Scientist: The target is the sporulation protein YabP from Anaerotignum: MLGEEKRNLRQHTIRMTDRERIEIGGVTDVLRFDEEGVAVDTTCGLLIIKGEGLHVGRLNLEEGEVAVEGRMDALTYAENMGGGKQSFFAKLFR

The starting design is a 65-residue minibinder: QPYLSYEEVMLAILAHKFRRFYRAVREEGGNLSIEEIMSLFVDAARRPGNEEYVEFAYALWEEIQ

Folding the sequences together gives this model.
Amino acid sequence: MLGEEKRNLRQHTIRMTDRERIEIGGVTDVLRFDEEGVAVDTTCGLLIIKGEGLHVGRLNLEEGEVAVEGRMDALTYAENMGGGKQSFFAKLFR
Amino acid sequence: QPYLSYEEVMLAILAHKFRRFYRAVREEGGNLSIEEIMSLFVDAARRPGNEEYVEFAYALWEEIQ
């Protein structure tokens, strides 16, 4: 039997515990992080996490997994604010 | 578990970006060495506001050699 083509896009998941730890699956890239905010590109769009004292507790980009710890104030899925398509190389460093 | 340091996070992010870049360059064909591909990667990263990324890209290169 010819193998079925499988999508390489992972399911995007979020698991938050006590508003102090968020585990994110389906991560394709991390664009920015500091103690007040984390921007994570996912298979379902750009996720912006706002908070205080944010730190990365676990990072496995090969498996698309990121864990963020700290106080979580907001999670927002943002639209691409740049408009238009970007080339692969422009997406790497946006 | 203890938190990852800022440097550890930055290097992991850049290693991931380099892997994706390396794959893309290899898929376009040609026989570029890893050194040549890294040079292209740094050039692609060199943009206003990315000075820190370029700094960590050189650190990544030191680890590969």
């Amino acid at each position: 039997m010819l193998g079925e083509e499988k999508r390489n896009l992972r399911q995007h998941t979020i698991r938050m515990t006590d508003r102090e730890r968020i585990e994110i699956g389906g991560v394709t890239d991390v664009l920015r992080f500091d103690e007040e905010g984390v921007a994570v590109d996912t298979t379902c769009g750009l996720l912006i996490i706002k908070g205080e004292g944010l730190h990365v507790g676990r990072l496995n980009l090969e498996e698309g997994e990121v864990a963020v710890e700290g106080r979580m104030d907001a999670l927002t899925y943002a639209e691409n604010m740049g408009g238009g398509k970007q080339s692969f190389f422009a997406k790497l460093f946006r | 578990q203890p938190y990852l340091s800022y440097e550890e996070v930055m290097l992991a992010i850049l290693a991931h970006k380099f892997r994706r870049f390396y794959r893309a360059v290899r898929e376009e064909g040609g026989n570029l060495s890893i050194e040549e591909i890294m040079s292209l990667f740094v050039d692609a990263a060199r943009r206003p506001g990315n000075e820190e990324y370029v700094e960590f890209a050189y650190a990544l290169w030191e680890e590969i050699q």

Where do they meet?

Colleague: The binder's opening loop pairs with the target strand at Val56. Helix 1 lies against target Val30, Phe33, Leu59, Phe89 and Leu92, with salt bridges to Asp29 and Glu62, while helix 2 covers target Phe93. All structures and binding effects here are inferred by computation, not observed.

Scientist: Taking that design as the reference, what does the binder mutation pair H16M+K17R do?

Colleague: In helix 1, His16 hydrogen-bonds to the backbone of target Thr28 and touches Leu61. Binder Lys17 engages target Asp29, Leu92 and Phe93. The candidate comes out far behind in the prediction, with no reliable placement. Methionine cannot make that hydrogen bond, and arginine may fit differently despite keeping the charge.

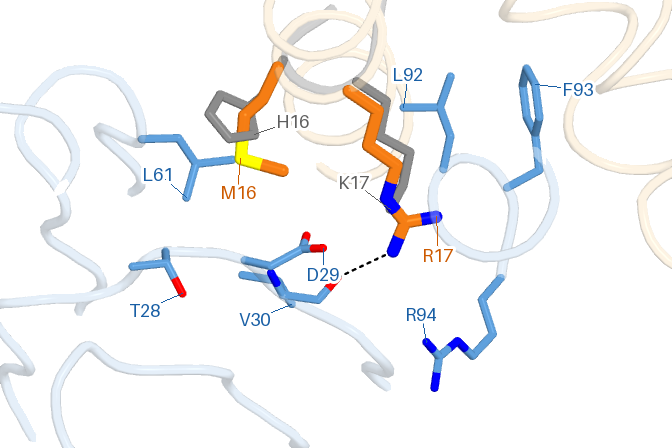
H16M+K17R, with old side chains gray, new ones orange, and target residues including Thr28, Asp29 and Leu92 blue. Only one of the repeated predictions is pictured each time, with dashes for its possible hydrogen bonds; some don't hold up in repeat predictions, and the text doesn't count them.

Scientist: What about I13F+F21D+A45W+Y53V?

Colleague: The original residues contact, respectively, target Val30, the Phe89 and Leu92 pair, Phe93, and the Leu31 backbone. The candidate underperforms badly in silico. Its position is uncertain, but added bulk and a charge facing hydrophobic residues are both plausible causes.

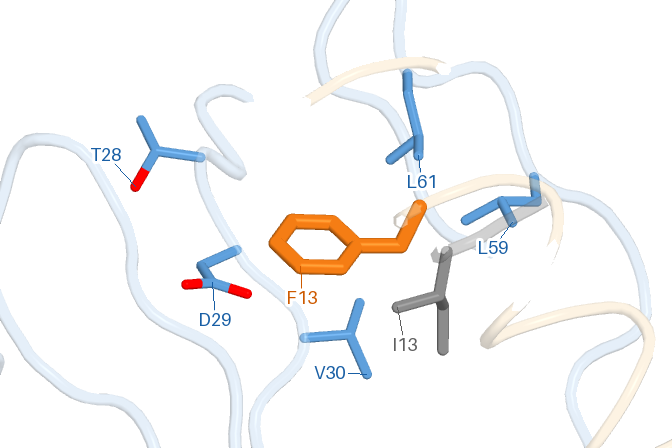
I13F near target Val30, Leu59 and Leu61.

Scientist: And V9I?

Colleague: Val9, in helix 1, rests against target Phe33 and Val56. The mutation is expected to help, and this candidate becomes the reference. Ile9 keeps both contacts and reaches target Leu59, as binder Leu4 now does, although binder Tyr53 loses its hydrogen bond. The extra carbon probably fills a small hydrophobic gap.

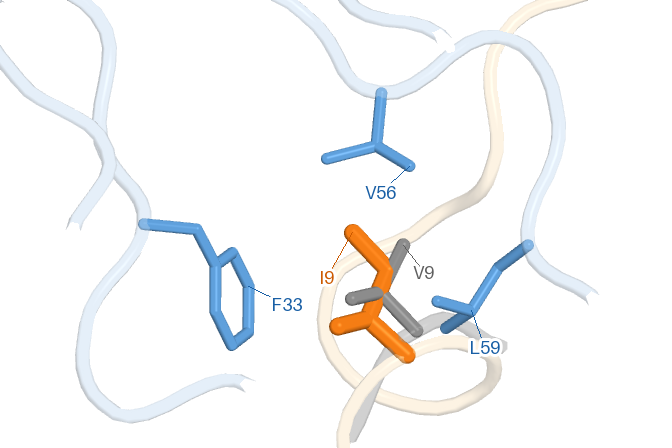
V9I beside target Phe33, Val56 and Leu59.

Scientist: How does A12L+R47L+N50S+Y53T fare?

Colleague: Ala12 sits against target Leu59, while the other three only graze the target. This candidate is predicted to bind much worse and has no dependable pose. Leucine may be too large at position 12, though its effect is not isolated.

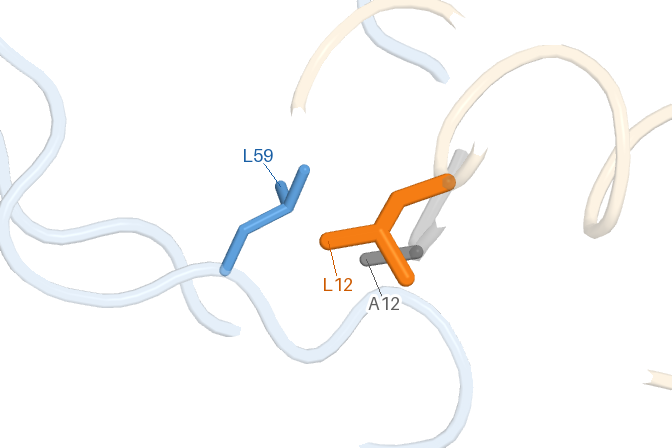
A12L beside target Leu59.

Scientist: What happens with A44K?

Colleague: Ala44, in helix 2, touches target Phe89 and Phe93. The mutation is expected to hurt. The new contacts are unresolved, but a long, charged side chain probably suits this aromatic patch less than a methyl group does.

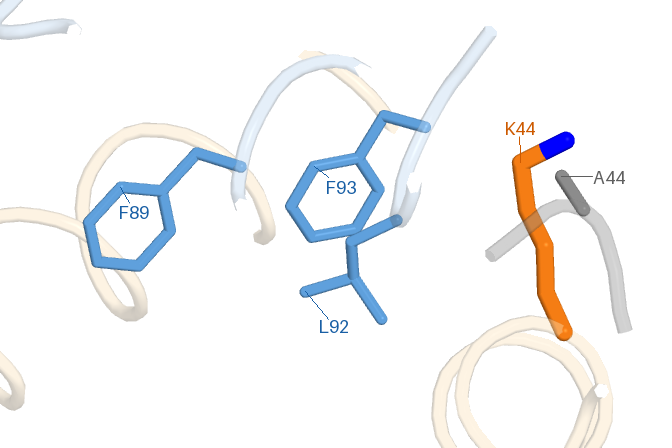
A44K near target Phe89, Leu92 and Phe93.

Scientist: And H16N+F18Y+A24F+P48A?

Colleague: His16 contacts target Thr28 and Leu61, and Ala24 touches target Phe88. Phe18 and Pro48 have no lasting partners across the interface. The candidate strongly outperforms the reference in silico and replaces it. Asn16 preserves the hydrogen bond and packing, Phe24 spreads across target Gly3, Glu4, Phe88 and Phe89, and Ala48 meets target Phe93. Tyr18 stays off the interface. Broader aromatic packing and removing a proline from helix 2 could both contribute, so no single mutation gets the credit.

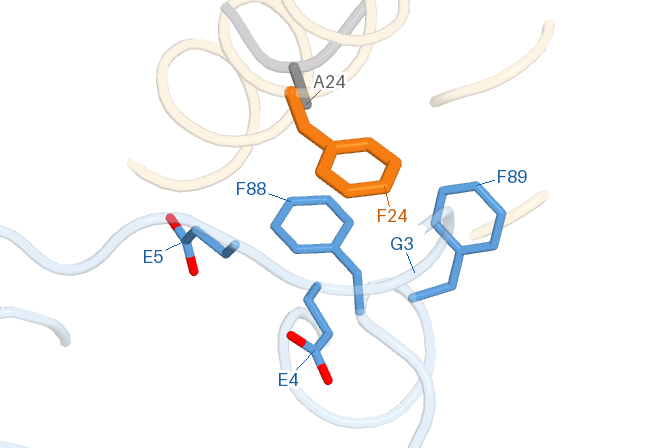
A24F among target Gly3, Glu4, Phe88 and Phe89.

Scientist: What does K17E+F24I do?

Colleague: Lys17 forms a salt bridge with target Asp29 and a hydrogen bond to the Leu92 backbone, and Phe24 covers the patch just described. The pair is predicted to destabilize the complex greatly, leaving no trustworthy arrangement. Glutamate likely repels target Asp29, and isoleucine lacks the ring's reach.

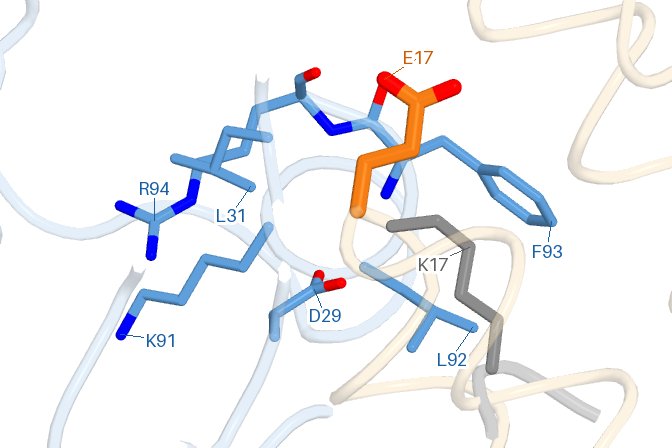
K17E laid onto the earlier design's pose, near target Asp29, Leu92 and Phe93.

Scientist: How about L4D+I9D+R20I+F41Y?

Colleague: Leu4 and Ile9 share target Leu59, Arg20 pairs with target Glu5 and Asp29, and Phe41 meets target Phe93. The candidate falls far behind in the prediction and cannot be placed reliably. Burying two carboxylates while giving up salt bridges would plausibly be costly.

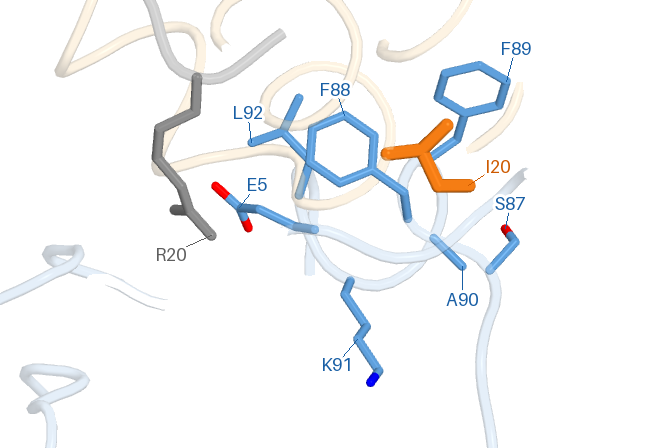
R20I overlaid on the earlier design's pose, near target Glu5, Phe88 and Leu92.

Scientist: And Y3R+I9Y+I13F+R19K?

Colleague: Tyr3 lies against target His55 and Glu69, both isoleucines touch target Phe33, and Arg19 pairs with target Glu62. Predicted binding is much worse, and the geometry is uncertain. Two added rings may crowd the face of helix 1, though the other mutations could matter too.

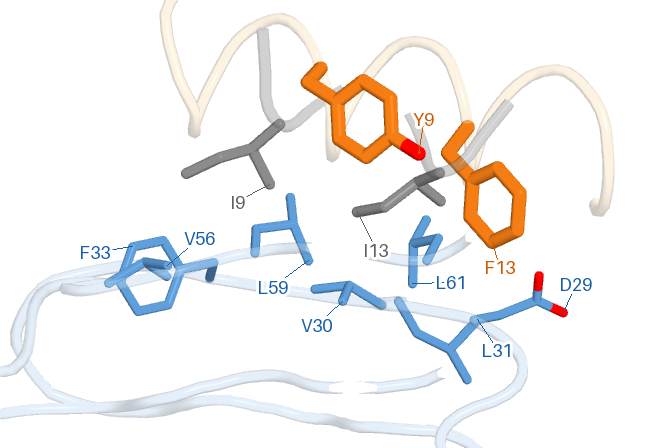
I9Y+I13F near target Val30, Phe33, Val56 and Leu59.

Scientist: What comes of Y6E+K17L+F21Y+R47V?

Colleague: Tyr6 touches target Phe33, Lys17 pairs with target Asp29, and Phe21 meets target Phe89 and Leu92. Arg47 has no consistent contact. The set is expected to hurt severely. No clear pose emerges, but leucine cannot keep the salt bridge, and added polarity at positions 6 and 21 may disturb hydrophobic packing.

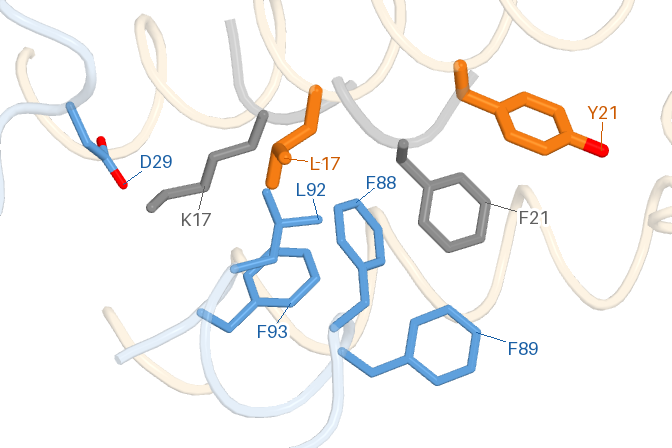
K17L+F21Y placed on the earlier design's pose, near target Asp29, Phe89 and Leu92.

Scientist: What about I34D+I64L?

Colleague: These isoleucines, in helices 2 and 3, make no lasting target contact. The candidate comes out ahead in the prediction and becomes the reference. Neither new residue joins the interface, though binder Arg20 gains packing against target Glu5. The contacts do not readily explain the gain.

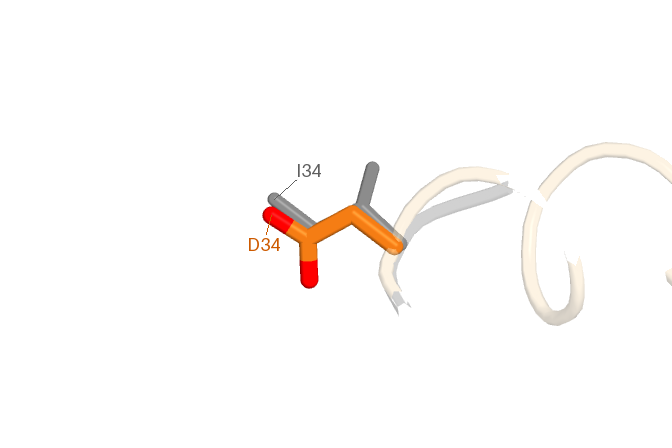
I34D, with no target residue close enough to draw.

Scientist: And V25I+Y58D?

Colleague: Val25 in helix 1 and Tyr58 in helix 3 also lie off the interface. This pair underperforms in silico. Both replacements stay out of contact, while binder Asn50 gains packing and a hydrogen bond with target Phe93, which leaves the decline unexplained.

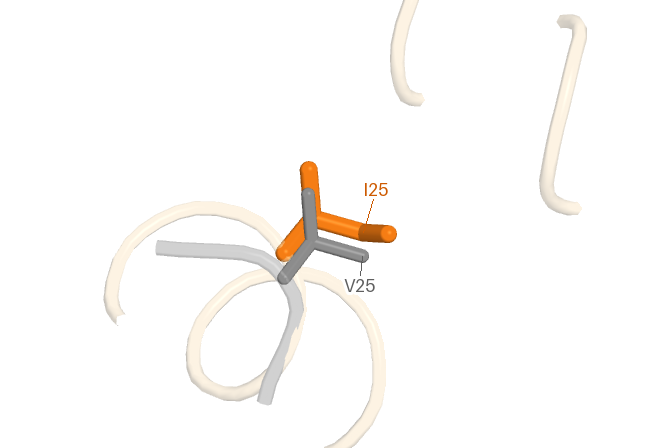
V25I, with no target residue within drawing range.

Scientist: How does P2N+A45L compare?

Colleague: Pro2, in the opening loop, brushes target Gly57, and Ala45, in helix 2, sits against target Phe93. The candidate is predicted to bind worse. Both positions keep their partners, but target Phe93 loses packing with binder Lys17 and Tyr53 while gaining contacts with binder Phe21 and Asn50. Leucine may be nudging that ring aside.

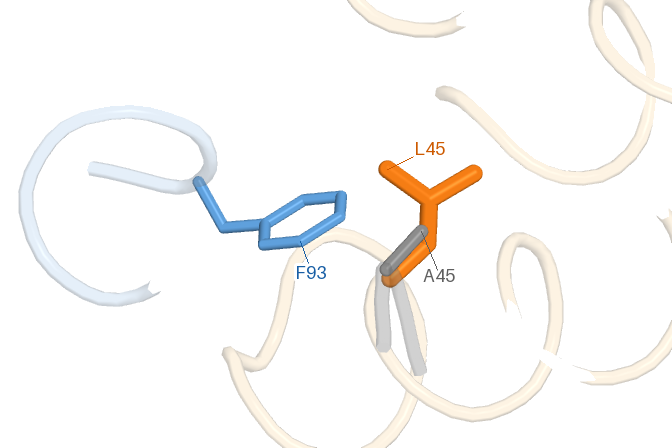
A45L beside target Phe93.

Scientist: What does F41V do?

Colleague: Phe41, in helix 2, lies against target Phe93. The mutation is predicted to destabilize the complex substantially. Val41 hardly reaches that ring, suggesting that this position needs a large hydrophobic side chain to span the distance.

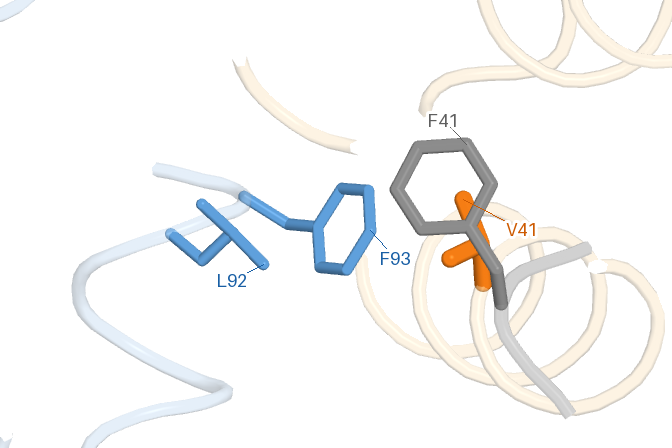
F41V near target Leu92 and Phe93.

Scientist: And L40M+A45L?

Colleague: Leu40 has no regular target contact, while Ala45 touches target Phe93. The candidate comes out behind in the prediction. Met40 stays off the interface, and target Phe93 exchanges partners just as with P2N+A45L, which points toward the shared mutation.

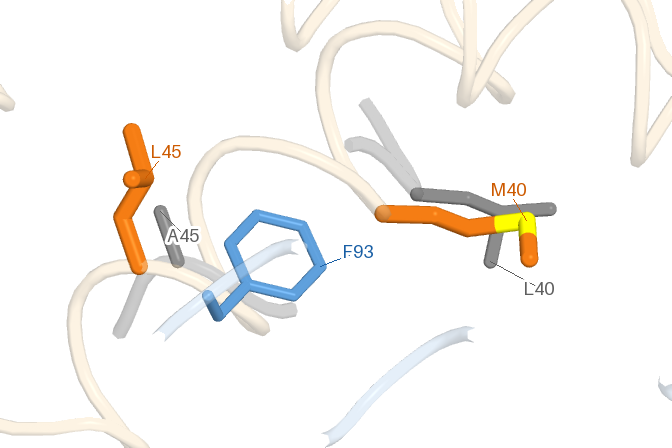
L40M+A45L with target Phe93.

Scientist: What about L4P+E27S+Y53L+L60V?

Colleague: Leu4 makes a backbone hydrogen bond with target Val56 and touches Arg58 and Leu59. Binder Glu27 grazes target Lys6, Tyr53 meets target Phe93, and Leu60 lies off the interface. The candidate underperforms heavily in silico. Leu53 keeps its contact, but Pro4 only skims the strand. Proline has no backbone NH to donate, so lost strand pairing is a likely contributor.

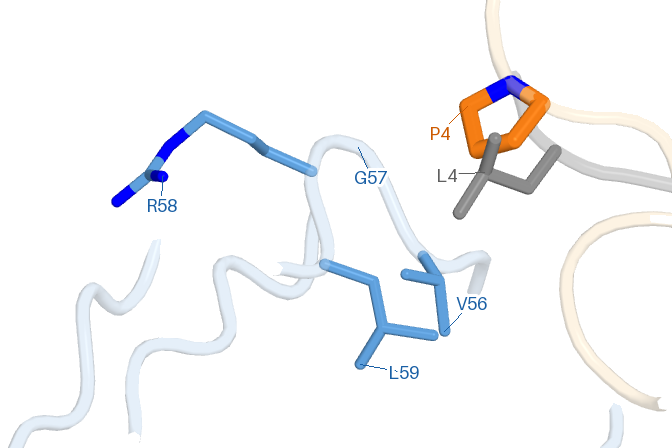
L4P alongside target Val56, Gly57, Arg58 and Leu59.

Scientist: How does A44G+A45L fare?

Colleague: Both alanines flank target Phe93. Together the mutations are expected to hurt greatly. Gly44 nearly loses contact, and the rearrangement seen with Leu45 returns. Glycine removes a packing methyl group and may also loosen helix 2.

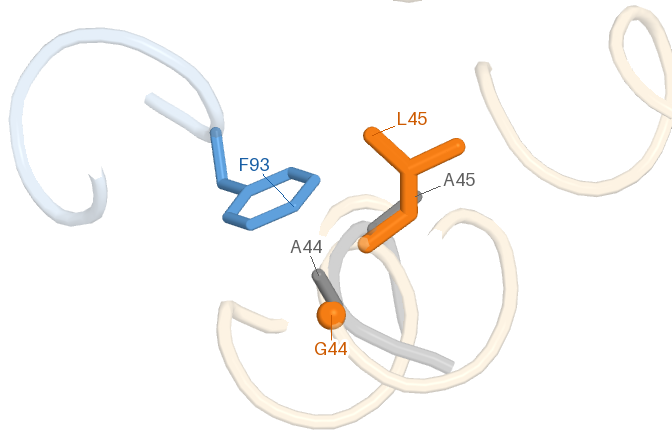
A44G+A45L beside target Phe93.

Scientist: And A45L alone?

Colleague: Ala45 again starts against target Phe93, and the candidate is predicted to bind worse. The same exchange of partners occurs, and binder Arg20 loses its salt bridge to target Asp29. Leucine is thus enough to cause a predicted loss, probably by overfilling a snug space.

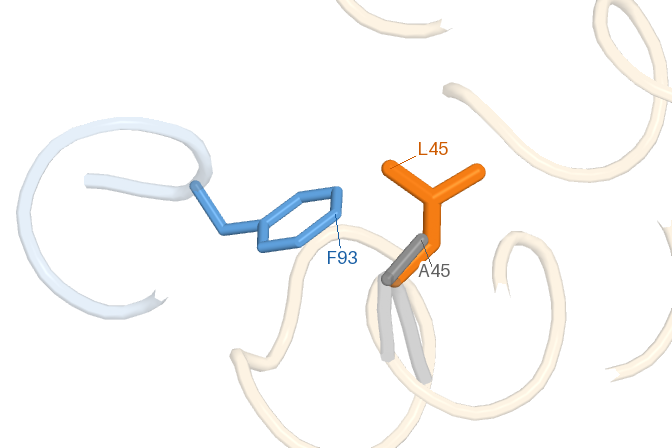
A45L next to target Phe93.

Scientist: What happens with Y6H+I9F?

Colleague: Both original residues touch target Phe33, and Ile9 also meets target Val56 and Leu59. The candidate lands far behind in the prediction. His6 makes no lasting contact. Phe9 additionally reaches target Val30, but binder Leu4 loses its backbone hydrogen bond to target Val56. The larger ring may wedge the loop away from the strand.

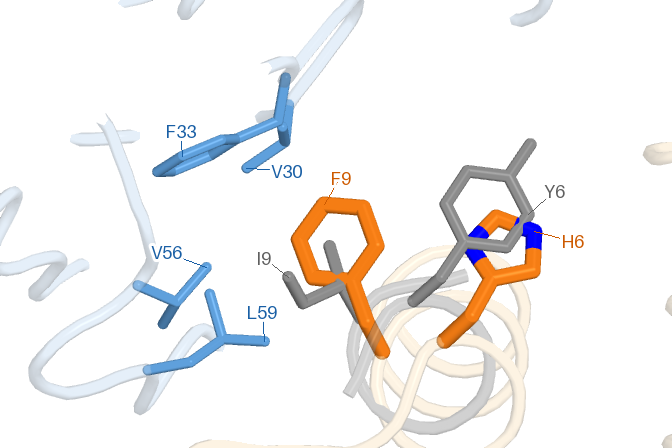
Y6H+I9F near target Val30, Phe33, Val56 and Leu59.

Scientist: Which design is best overall?

Colleague: The one carrying V9I+H16N+F18Y+A24F+I34D+P48A+I64L, which has a confidently modelled interface and is predicted to bind far better than the start: QPYLSYEEIMLAILANKYRRFYRFVREEGGNLSDEEIMSLFVDAARRAGNEEYVEFAYALWEELQ

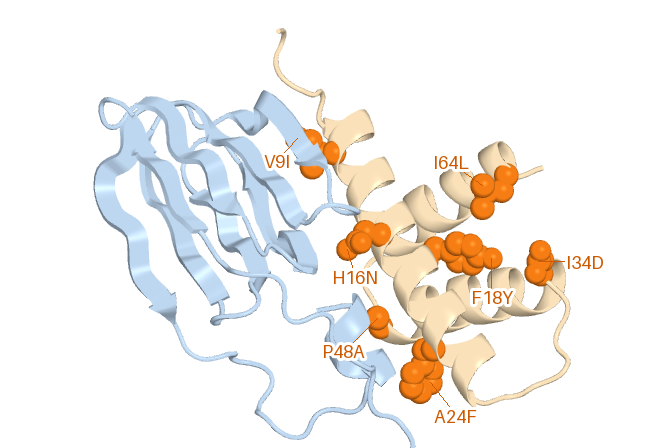
The whole final complex, with the target pale blue, the binder pale orange, and side chains that differ from the start as orange spheres.

Scientist: So what does this target want from a binder?

Colleague: The predictions favor backbone pairing between binder Leu4 and target Val56, followed by a closely fitted hydrophobic face. Binder Tyr6, Ile9, Ala12 and Ile13 provide that face against target Val30, Phe33 and Leu59. Further along, they favor a hydrogen-bonding side chain at position 16 and positive charges at 17, 19 and 20, facing target Asp29, Glu62 and Glu5. Phenylalanines at 21 and 24 cover target Phe88, Phe89 and Leu92. Around target Phe93, the preferred arrangement is a large ring at 41 with alanines at 44, 45 and 48.

Single mutations support the preferences at 9, 41, 44 and 45, while the rest are inferred from combinations. The predictions argue against proline at 4, rings at 9 or 13, charges on the hydrophobic face, losing the salt bridges, shrinking 41, and enlarging 44 or 45.